User: How does a small helical protein grip a surface of strands and loops where greasy side chains lie among charged ones? The target is a bacterial pyrimidine/purine nucleoside phosphorylase, and the binder has 82 residues.

Target: MAFPEKLTSVAIKVAANVYFDGAVVSRSVELPDGAKKTLGFMQRGQYEFNTRQAELMDIVSGSVEVMIPGADGPIRAVGGESFHVPADVEFAITVNEPTDYVCSFLPD

Starting binder: QSFFAPFRGYPVKDMYFLMYKAYELDEEAEEEGEEFDMSSFNPEDYEYTEEEVEEAIEASRNSAKFKKFMRKFLKRRAKNKR

In silico complex, binder last:
């Protein structure tokens, strides 16, 4: 299922979230129902992230491979696909080409 | 101090193979009453084939012990970062 083309009526944090010297950049948004997301872009490369909350990663376009310790093997996702990351883990992500994503933070 | 530091630059599939090798060393150390030191693990010491990588991926799906090794080791590193 493709991710929607647009989000409407959102509050947008003006300051960007910048990681890895600019290779990964996102903006935080809050939906009218209080749901929090980041809209992000990753250059080709390999990165590590930590989670506090569980996350849903929707890949809008691009290609990634993900290593989550304890999962049932590598996760692959291209545009239109998604994957979950548990709370309180470190995970590695290899970005095969410029990748556009939405990260949704899931309630405990 | 990332758990992934020794494995940086490797394809994700290759990370599974190499982590499975680290798990085997940890199991061997435990059998001998010793503690495995992850900081001594050097991925460059290993030569491997695509078939061996796929076998490790399949082994990871079927091994609760390996999954526990991965989760246990990460929790330990988080505590020791301070």
């Amino acid at each position: 299922m493709a991710f929607p083309e647009k989000l409407t009526s959102v509050a947008i944090k003006v300051a960007a979230n910048v990681y890895f010297d600019g290779a990964v950049v996102s903006r935080s948004v809050e939906l009218p129902d209080g749901a929090k997301k980041t809209l992000g872009f990753m250059q080709r490369g390999q990165y590590e992230f930590n989670t506090r909350q569980a996350e849903l990663m929707d890949i809008v376009s691009g290609s990634v491979e993900v290593m989550i310790p304890g999962a049932d093997g590598p996760i692959r996702a291209v545009g239109g696909e998604s994957f979950h990351v548990p709370a309180d883990v470190e995970f590695a992500i290899t970005v095969n080409e410029p990748t556009d994503y939405v990260c949704s933070f899931l309630p405990d | 101090q990332s758990f992934f530091a020794p494995f940086r630059g490797y394809p994700v599939k290759d990370m599974y193979f190499l982590m499975y090798k680290a798990y085997e060393l940890d199991e061997e150390a435990e059998e001998e009453g010793e503690e495995f030191d992850m900081s001594s693990f050097n991925p460059e010491d290993y030569e491997y084939t695509e078939e061996e990588v796929e076998e490790a991926i399949e082994a990871s799906r079927n091994s609760a012990k390996f999954k526990k090794f991965m989760r246990k080791f990460l929790k330990r590193r988080a505590k020791n970062k301070r």

Expert: It has to cover the nonpolar patches while giving nearby charges water or a partner. Here the binder's Phe4, Val12 and Tyr16 gather around target Met67, while its Arg8 and Lys67 pair with target Glu48 and Asp72. All structures and binding effects here are computed, and would need experiments to confirm them.

User: Taking that binder as the template, does p.Arg8Phe weaken the interaction?

Expert: Yes, it is predicted to weaken it. Binder Arg8 lies against target Glu48 and forms a salt bridge, which phenylalanine cannot do. The variant has no reliable modelled position, so blaming the lost charge pair is an inference.

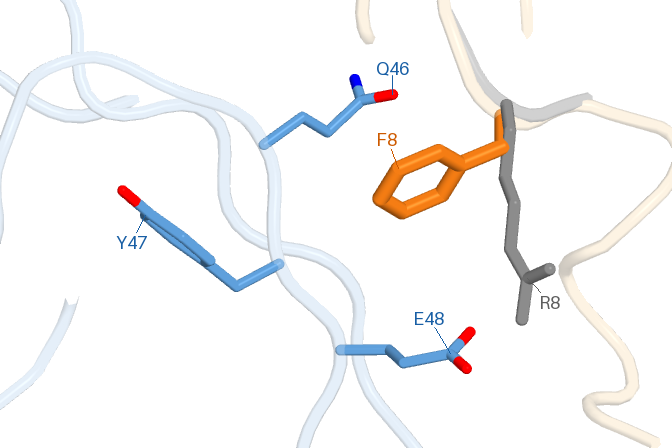
The p.Arg8Phe site beside target Gln46, Tyr47 and Glu48, with the old side chain gray, the new one orange and target residues blue. Throughout, dashed lines are the polar contacts of just the one model drawn; only those that persist from model to model count as bonds in the text.

User: Does p.Met70Ala strengthen binding?

Expert: No, predicted binding stays about the same. Binder Met70 touches target Met67 and Pro69, whereas alanine reaches only Pro69. New polar contacts, from binder Ser2 to target Glu48 and binder Arg77 to target Glu90, may compensate. The template keeps methionine.

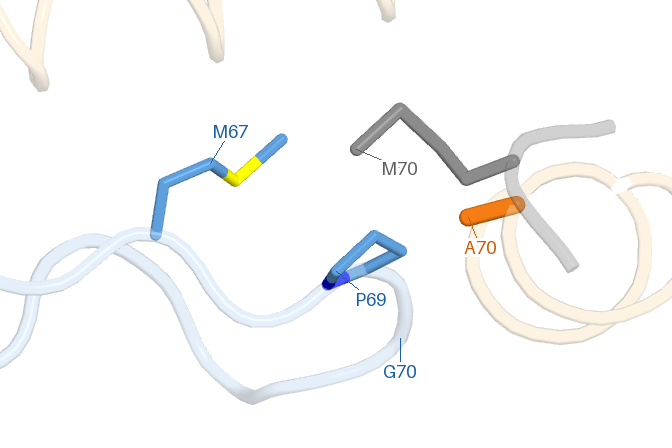
The p.Met70Ala site with target Met67, Pro69 and Gly70.

User: Would p.Tyr16Trp be a gain or a loss?

Expert: A predicted gain, and it joins the template. Tryptophan gives up tyrosine's hydrogen bond to the backbone of target Gly73, but still covers target Met67, Gly73 and Pro74 and extends to Ala71 and Asp72. This loop seems to reward a broad ring more than a hydroxyl.

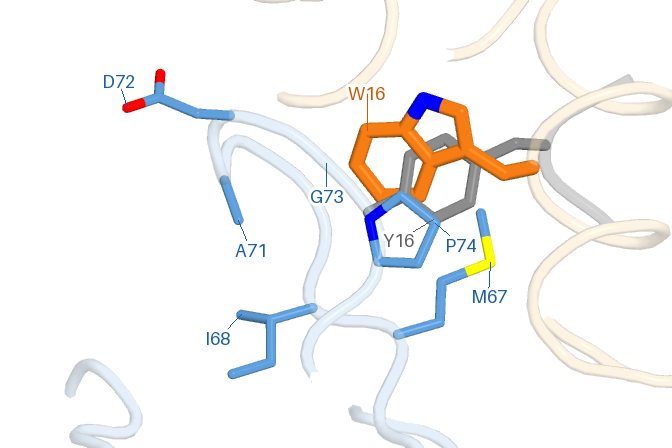
The p.Tyr16Trp site with target Met67 and the loop from Ala71 to Pro74.

User: Is the p.Ser2Tyr/p.Arg77Met variant worse at binding than the template?

Expert: Yes, it is predicted to be worse. Binder Ser2 touches target Glu48 and hydrogen-bonds to Glu90, while tyrosine finds no lasting partner. Neither residue at binder position 77 holds the target. The binder also shifts, losing its backbone hydrogen bonds to target Gln46. Serine may help seat this end, though its role is not isolated.

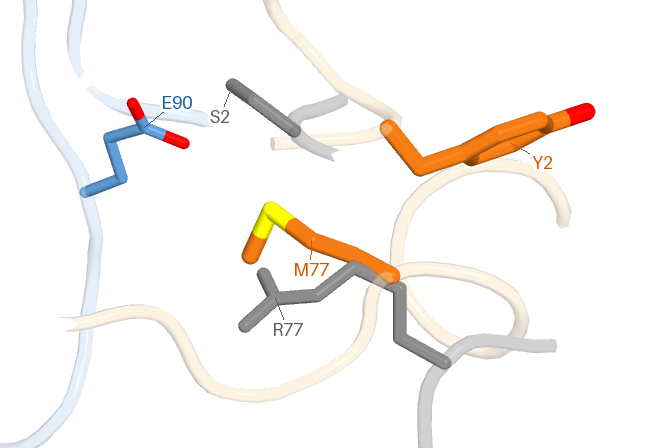
The p.Ser2Tyr/p.Arg77Met mutations and target Glu90, with the old binder laid onto the new pose.

User: Does p.Trp16Gly/p.Met19Trp/p.Ile57Ser/p.Lys67Trp improve binding?

Expert: No, it makes predicted binding far worse, with no dependable placement on the target. In the template, binder Trp16 covers the target loop, Met19 meets target Met67, Ile57 meets target Pro74, and Lys67 pairs with target Asp72. Disturbing them together probably removes too much of the grip.

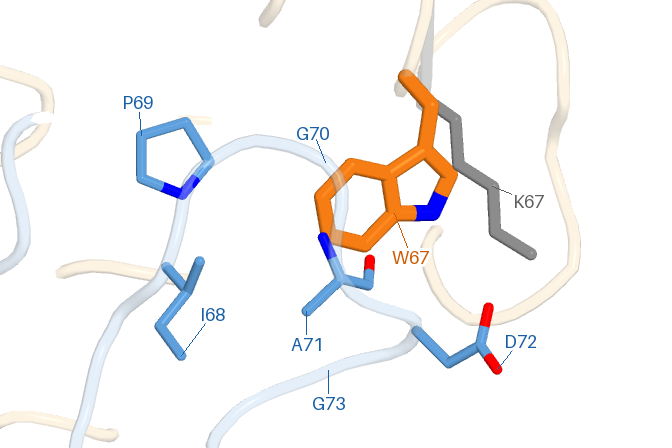
The p.Lys67Trp site near target Ile68 through Gly73, with the variant laid onto the earlier pose.

User: Does p.Lys81Arg/p.Arg82Ile weaken the interaction?

Expert: No, the predicted interaction tightens, and both mutations enter the template. The binder's last two residues, previously unengaged, now settle onto the target. Arg81 hydrogen-bonds to target Tyr19 and Gln53 and touches Phe105. Ile82 nestles among target Phe49, Met57, Tyr101 and Cys103, with its backbone bonded to Thr38 and Tyr101. That largely nonpolar pocket plausibly suits isoleucine better than arginine, but the pair shares the credit.

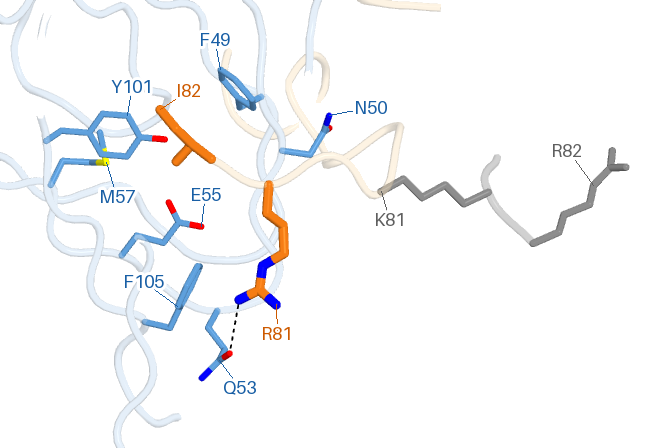
The p.Lys81Arg/p.Arg82Ile mutations near target Phe49, Gln53, Met57, Tyr101 and Phe105, with the old binder laid onto the new pose.

User: Does p.Met70Lys/p.Ala78Ile strengthen binding?

Expert: No, predicted binding gets much weaker. Lysine hydrogen-bonds to the backbone of target Pro69 and Ala71 but leaves target Met67, as does binder Met15. Isoleucine trades alanine's backbone bond to target Asn50 for contact with Glu48, Phe49 and Glu90. Since alanine is tolerated at binder position 70, the likelier trouble is lysine's charge or isoleucine's bulk.

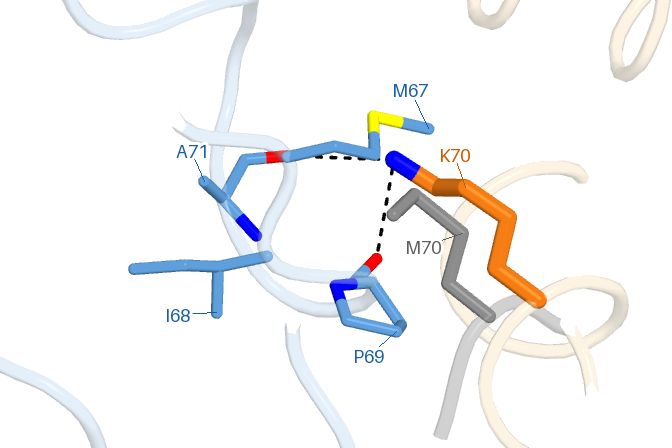
The p.Met70Lys site with target Met67, Ile68, Pro69 and Ala71.

User: Would p.Phe4Tyr/p.Glu32Lys/p.Leu74Phe/p.Ile82His be a gain or a loss?

Expert: A predicted gain, so all four are carried forward. Binder Tyr4 keeps phenylalanine's contacts and adds a hydrogen bond to the backbone of target Glu90. His82 has less nonpolar contact than isoleucine, but stays on target Phe49 and hydrogen-bonds to Glu55. Binder Phe74 preserves leucine's contacts with target Pro69 and Glu90, and position 32 remains off the interface. The new polar bonds are plausible contributors, though no mutation is isolated.

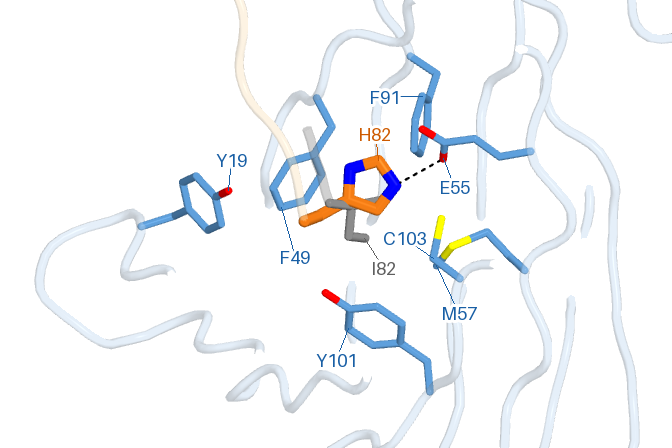
The p.Ile82His site with target Phe49, Glu55, Met57, Phe91 and Cys103.

User: Is the p.Met19Leu/p.Met38Phe variant worse than the template?

Expert: Yes, worse in the predictions. Leucine touches target Met67 just as methionine does, and binder position 38 has no stable target contact either way. Elsewhere, binder Met70 leaves target Met67, and binder Arg76 loosens from target Asn50 and Arg52, suggesting an indirect effect.

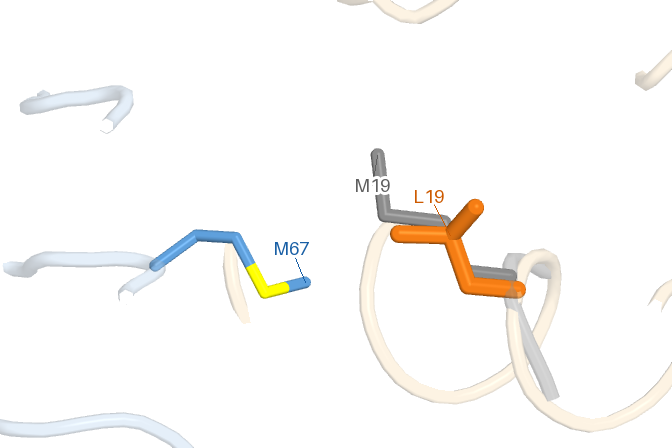
The p.Met19Leu site with target Met67.

User: Does p.Lys67Ser/p.Arg77Ser improve binding?

Expert: No, it makes predicted binding worse. Binder Lys67 pairs with target Asp72, and Arg77 by now pairs with target Glu90. Ser67 manages only a hydrogen bond to the backbone of target Gly70, and Ser77 disengages. Short, neutral side chains probably serve these acids poorly.

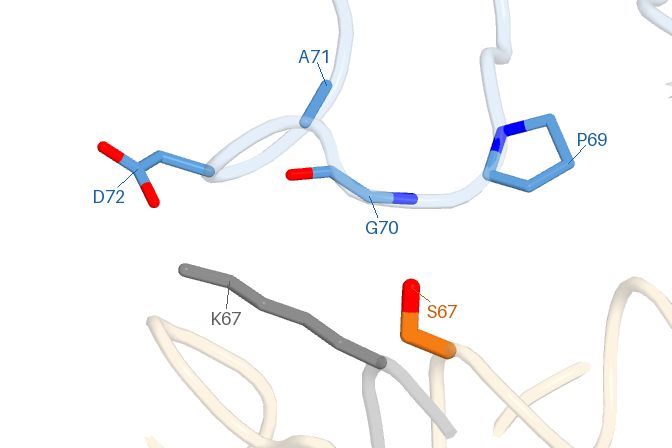
The p.Lys67Ser site with target Pro69, Gly70, Ala71 and Asp72.

User: Does p.Lys13Glu weaken the interaction?

Expert: Yes, it is predicted to weaken it. Glutamate keeps lysine's contact with target Pro74 and adds a salt bridge to target Arg76, so the contacts do not explain the loss. An exposed charge pair may barely repay the cost of displacing water.

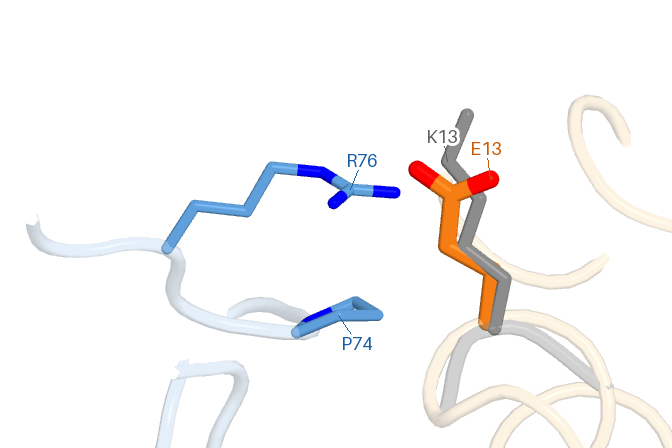
The p.Lys13Glu site with target Pro74 and Arg76.

User: Does p.Val12Ala/p.Met19Phe/p.Arg61Glu/p.Ala78Leu strengthen binding?

Expert: No, predicted binding gets far weaker. Binder Val12 rests on target Glu65, Val66, Met67 and Pro74, and alanine loses Val66 and Pro74. Glu61 replaces arginine's positive charge with a negative one beside target Asp72. Binder Phe19 still meets target Met67, and Leu78, like alanine, only grazes target Asn50. Thinner packing and charge repulsion are both suspects.

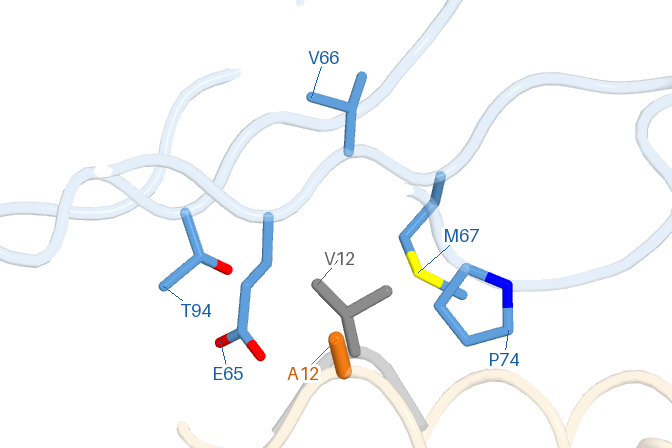
The p.Val12Ala site with target Glu65, Val66, Met67 and Pro74.

User: Would p.Val12Tyr/p.Asn80Gln be a gain or a loss?

Expert: A predicted loss. Tyrosine reaches target Arg76 but gives up valine's contacts with target Val66 and Met67, and binder Tyr10 loses its backbone bond to target Gln46. Binder Gln80 just brushes target Asn50, where asparagine has no regular partner. The ring may be too large for valine's seat.

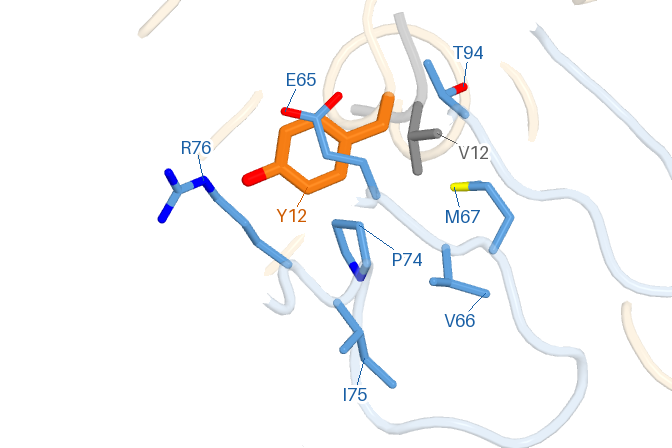
The p.Val12Tyr site with target Glu65, Val66, Met67, Pro74 and Arg76.

User: Is the p.Met19Leu variant worse than the template?

Expert: No, their predicted binding is comparable, and the template stays as it is. Either nonpolar side chain meets target Met67. This points to p.Met38Phe, alone or through the combination, as the source of the earlier pair's loss.

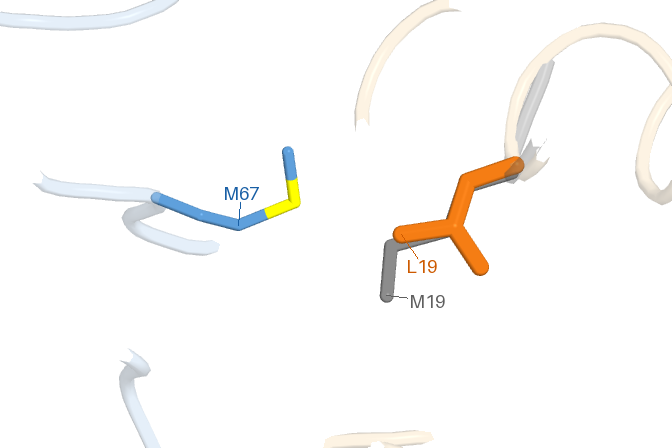
The lone p.Met19Leu mutation with target Met67.

User: Does p.Val12Met/p.Met70Thr improve binding?

Expert: No, predicted binding is worse. Binder Met12 retains valine's contacts and adds target Ile93. Thr70 keeps target Pro69 and hydrogen-bonds to the backbone of Gly70, but loses Met67. The contacts give no clear cause, though threonine's branched shape generally suits a helix less than methionine does.

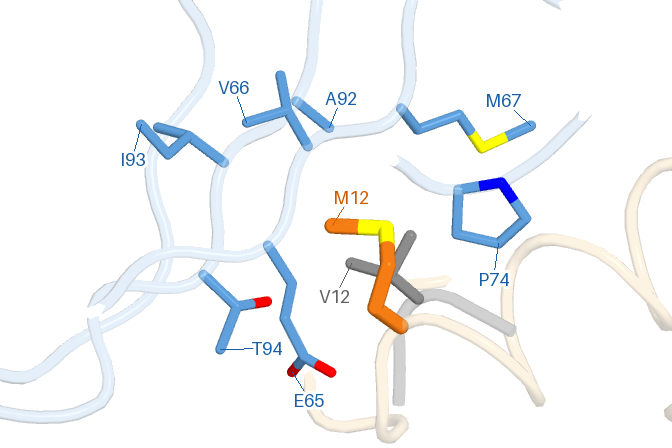
The p.Val12Met site with target Glu65, Val66, Met67, Pro74 and Ile93.

User: Does p.Met15Lys/p.Arg76Phe weaken the interaction?

Expert: Yes, the predicted weakening is large. Binder Lys15 hydrogen-bonds to target Gln46 but brings a charge against target Met67, where methionine offers a nonpolar surface. Binder Phe76 keeps arginine's packing and backbone bond and escapes the like charge of target Arg52, yet forfeits the salt bridge to target Asp88. Either change could be costly.

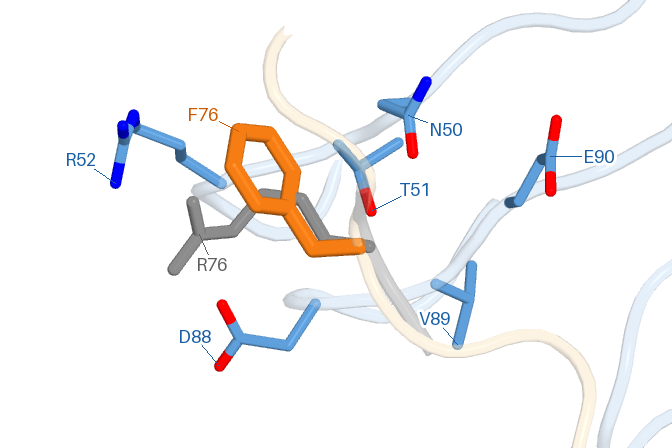
The p.Arg76Phe site with target Asn50, Arg52 and Asp88.

User: Does p.Pro6Leu/p.Lys13Glu strengthen binding?

Expert: Yes, it strengthens predicted binding, and both join the template. Binder Glu13 pairs with target Arg76 and drops lysine's contact with Pro74, while binder Val12 gains a backbone bond to target Glu65. Neither proline nor leucine at position 6 engages the target. Because p.Lys13Glu alone is a predicted loss, p.Pro6Leu makes the difference in this combination, perhaps by letting the first helix settle differently.

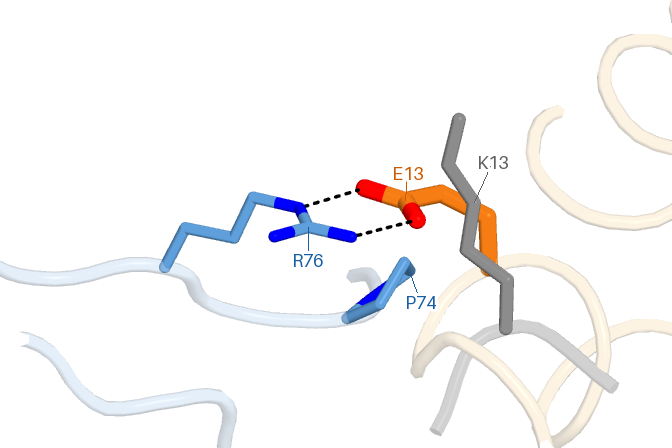
The p.Lys13Glu site in the double mutant, with target Pro74 and Arg76.

User: Would p.Arg61Asn/p.Met70Ile be a gain or a loss?

Expert: A large predicted loss, leaving no trustworthy bound arrangement. In the template, binder Arg61 lies against target Asp72, and Met70 against target Met67 and Pro69. Losing a positive charge near the acid or branching the helix residue could be responsible.

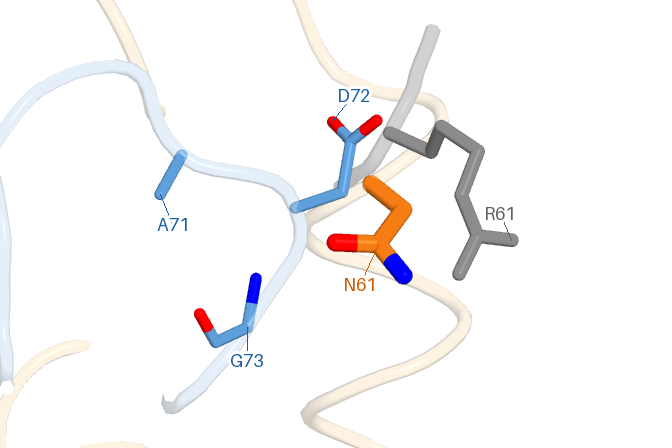
The p.Arg61Asn site with target Ala71, Asp72 and Gly73.

User: Which design comes out best, and what does this target want?

Expert: The best carries p.Phe4Tyr/p.Pro6Leu/p.Lys13Glu/p.Tyr16Trp/p.Glu32Lys/p.Leu74Phe/p.Lys81Arg/p.Arg82His, and is predicted to bind far better than the start.

Final binder: QSFYALFRGYPVEDMWFLMYKAYELDEEAEEKGEEFDMSSFNPEDYEYTEEEVEEAIEASRNSAKFKKFMRKFFKRRAKNRH

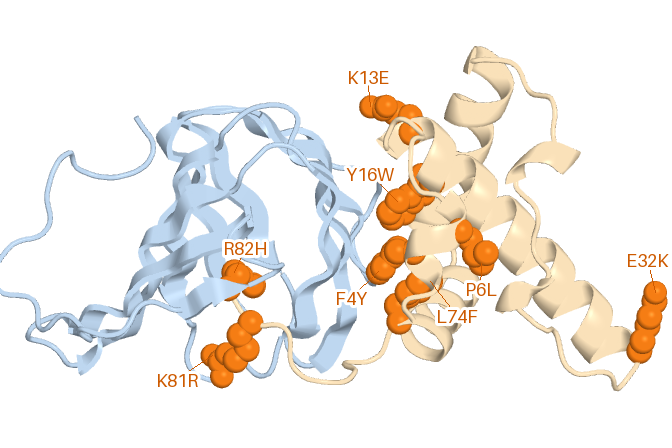
The final complex, with the target pale blue, the binder pale orange and side chains that differ from the start as orange spheres.

The predictions favor nonpolar cover over target Met67 and Pro74: an aromatic ring at binder position 4, compact valine at 12, broad tryptophan at 16, methionine at 15, and methionine or leucine at 19. Binder position 70 tolerates methionine or alanine.

Around that core, they favor long positive side chains facing the target's acids: binder Arg8 at Glu48, Arg61 and Lys67 at Asp72, Arg76 at Asp88, and Arg77 at Glu90. They also favor an anchored tail, with binder Arg81 bonded to target Tyr19 and His82 resting on target Phe49 while bonding to Glu55. Binder Glu13 is favored only alongside Leu6.

Designs fare worse when they strip those positive charges, put lysine beside target Met67 or resize binder Val12, although most of that evidence comes from combined mutations. An added hydrogen bond or salt bridge alone is no assurance of tighter predicted binding.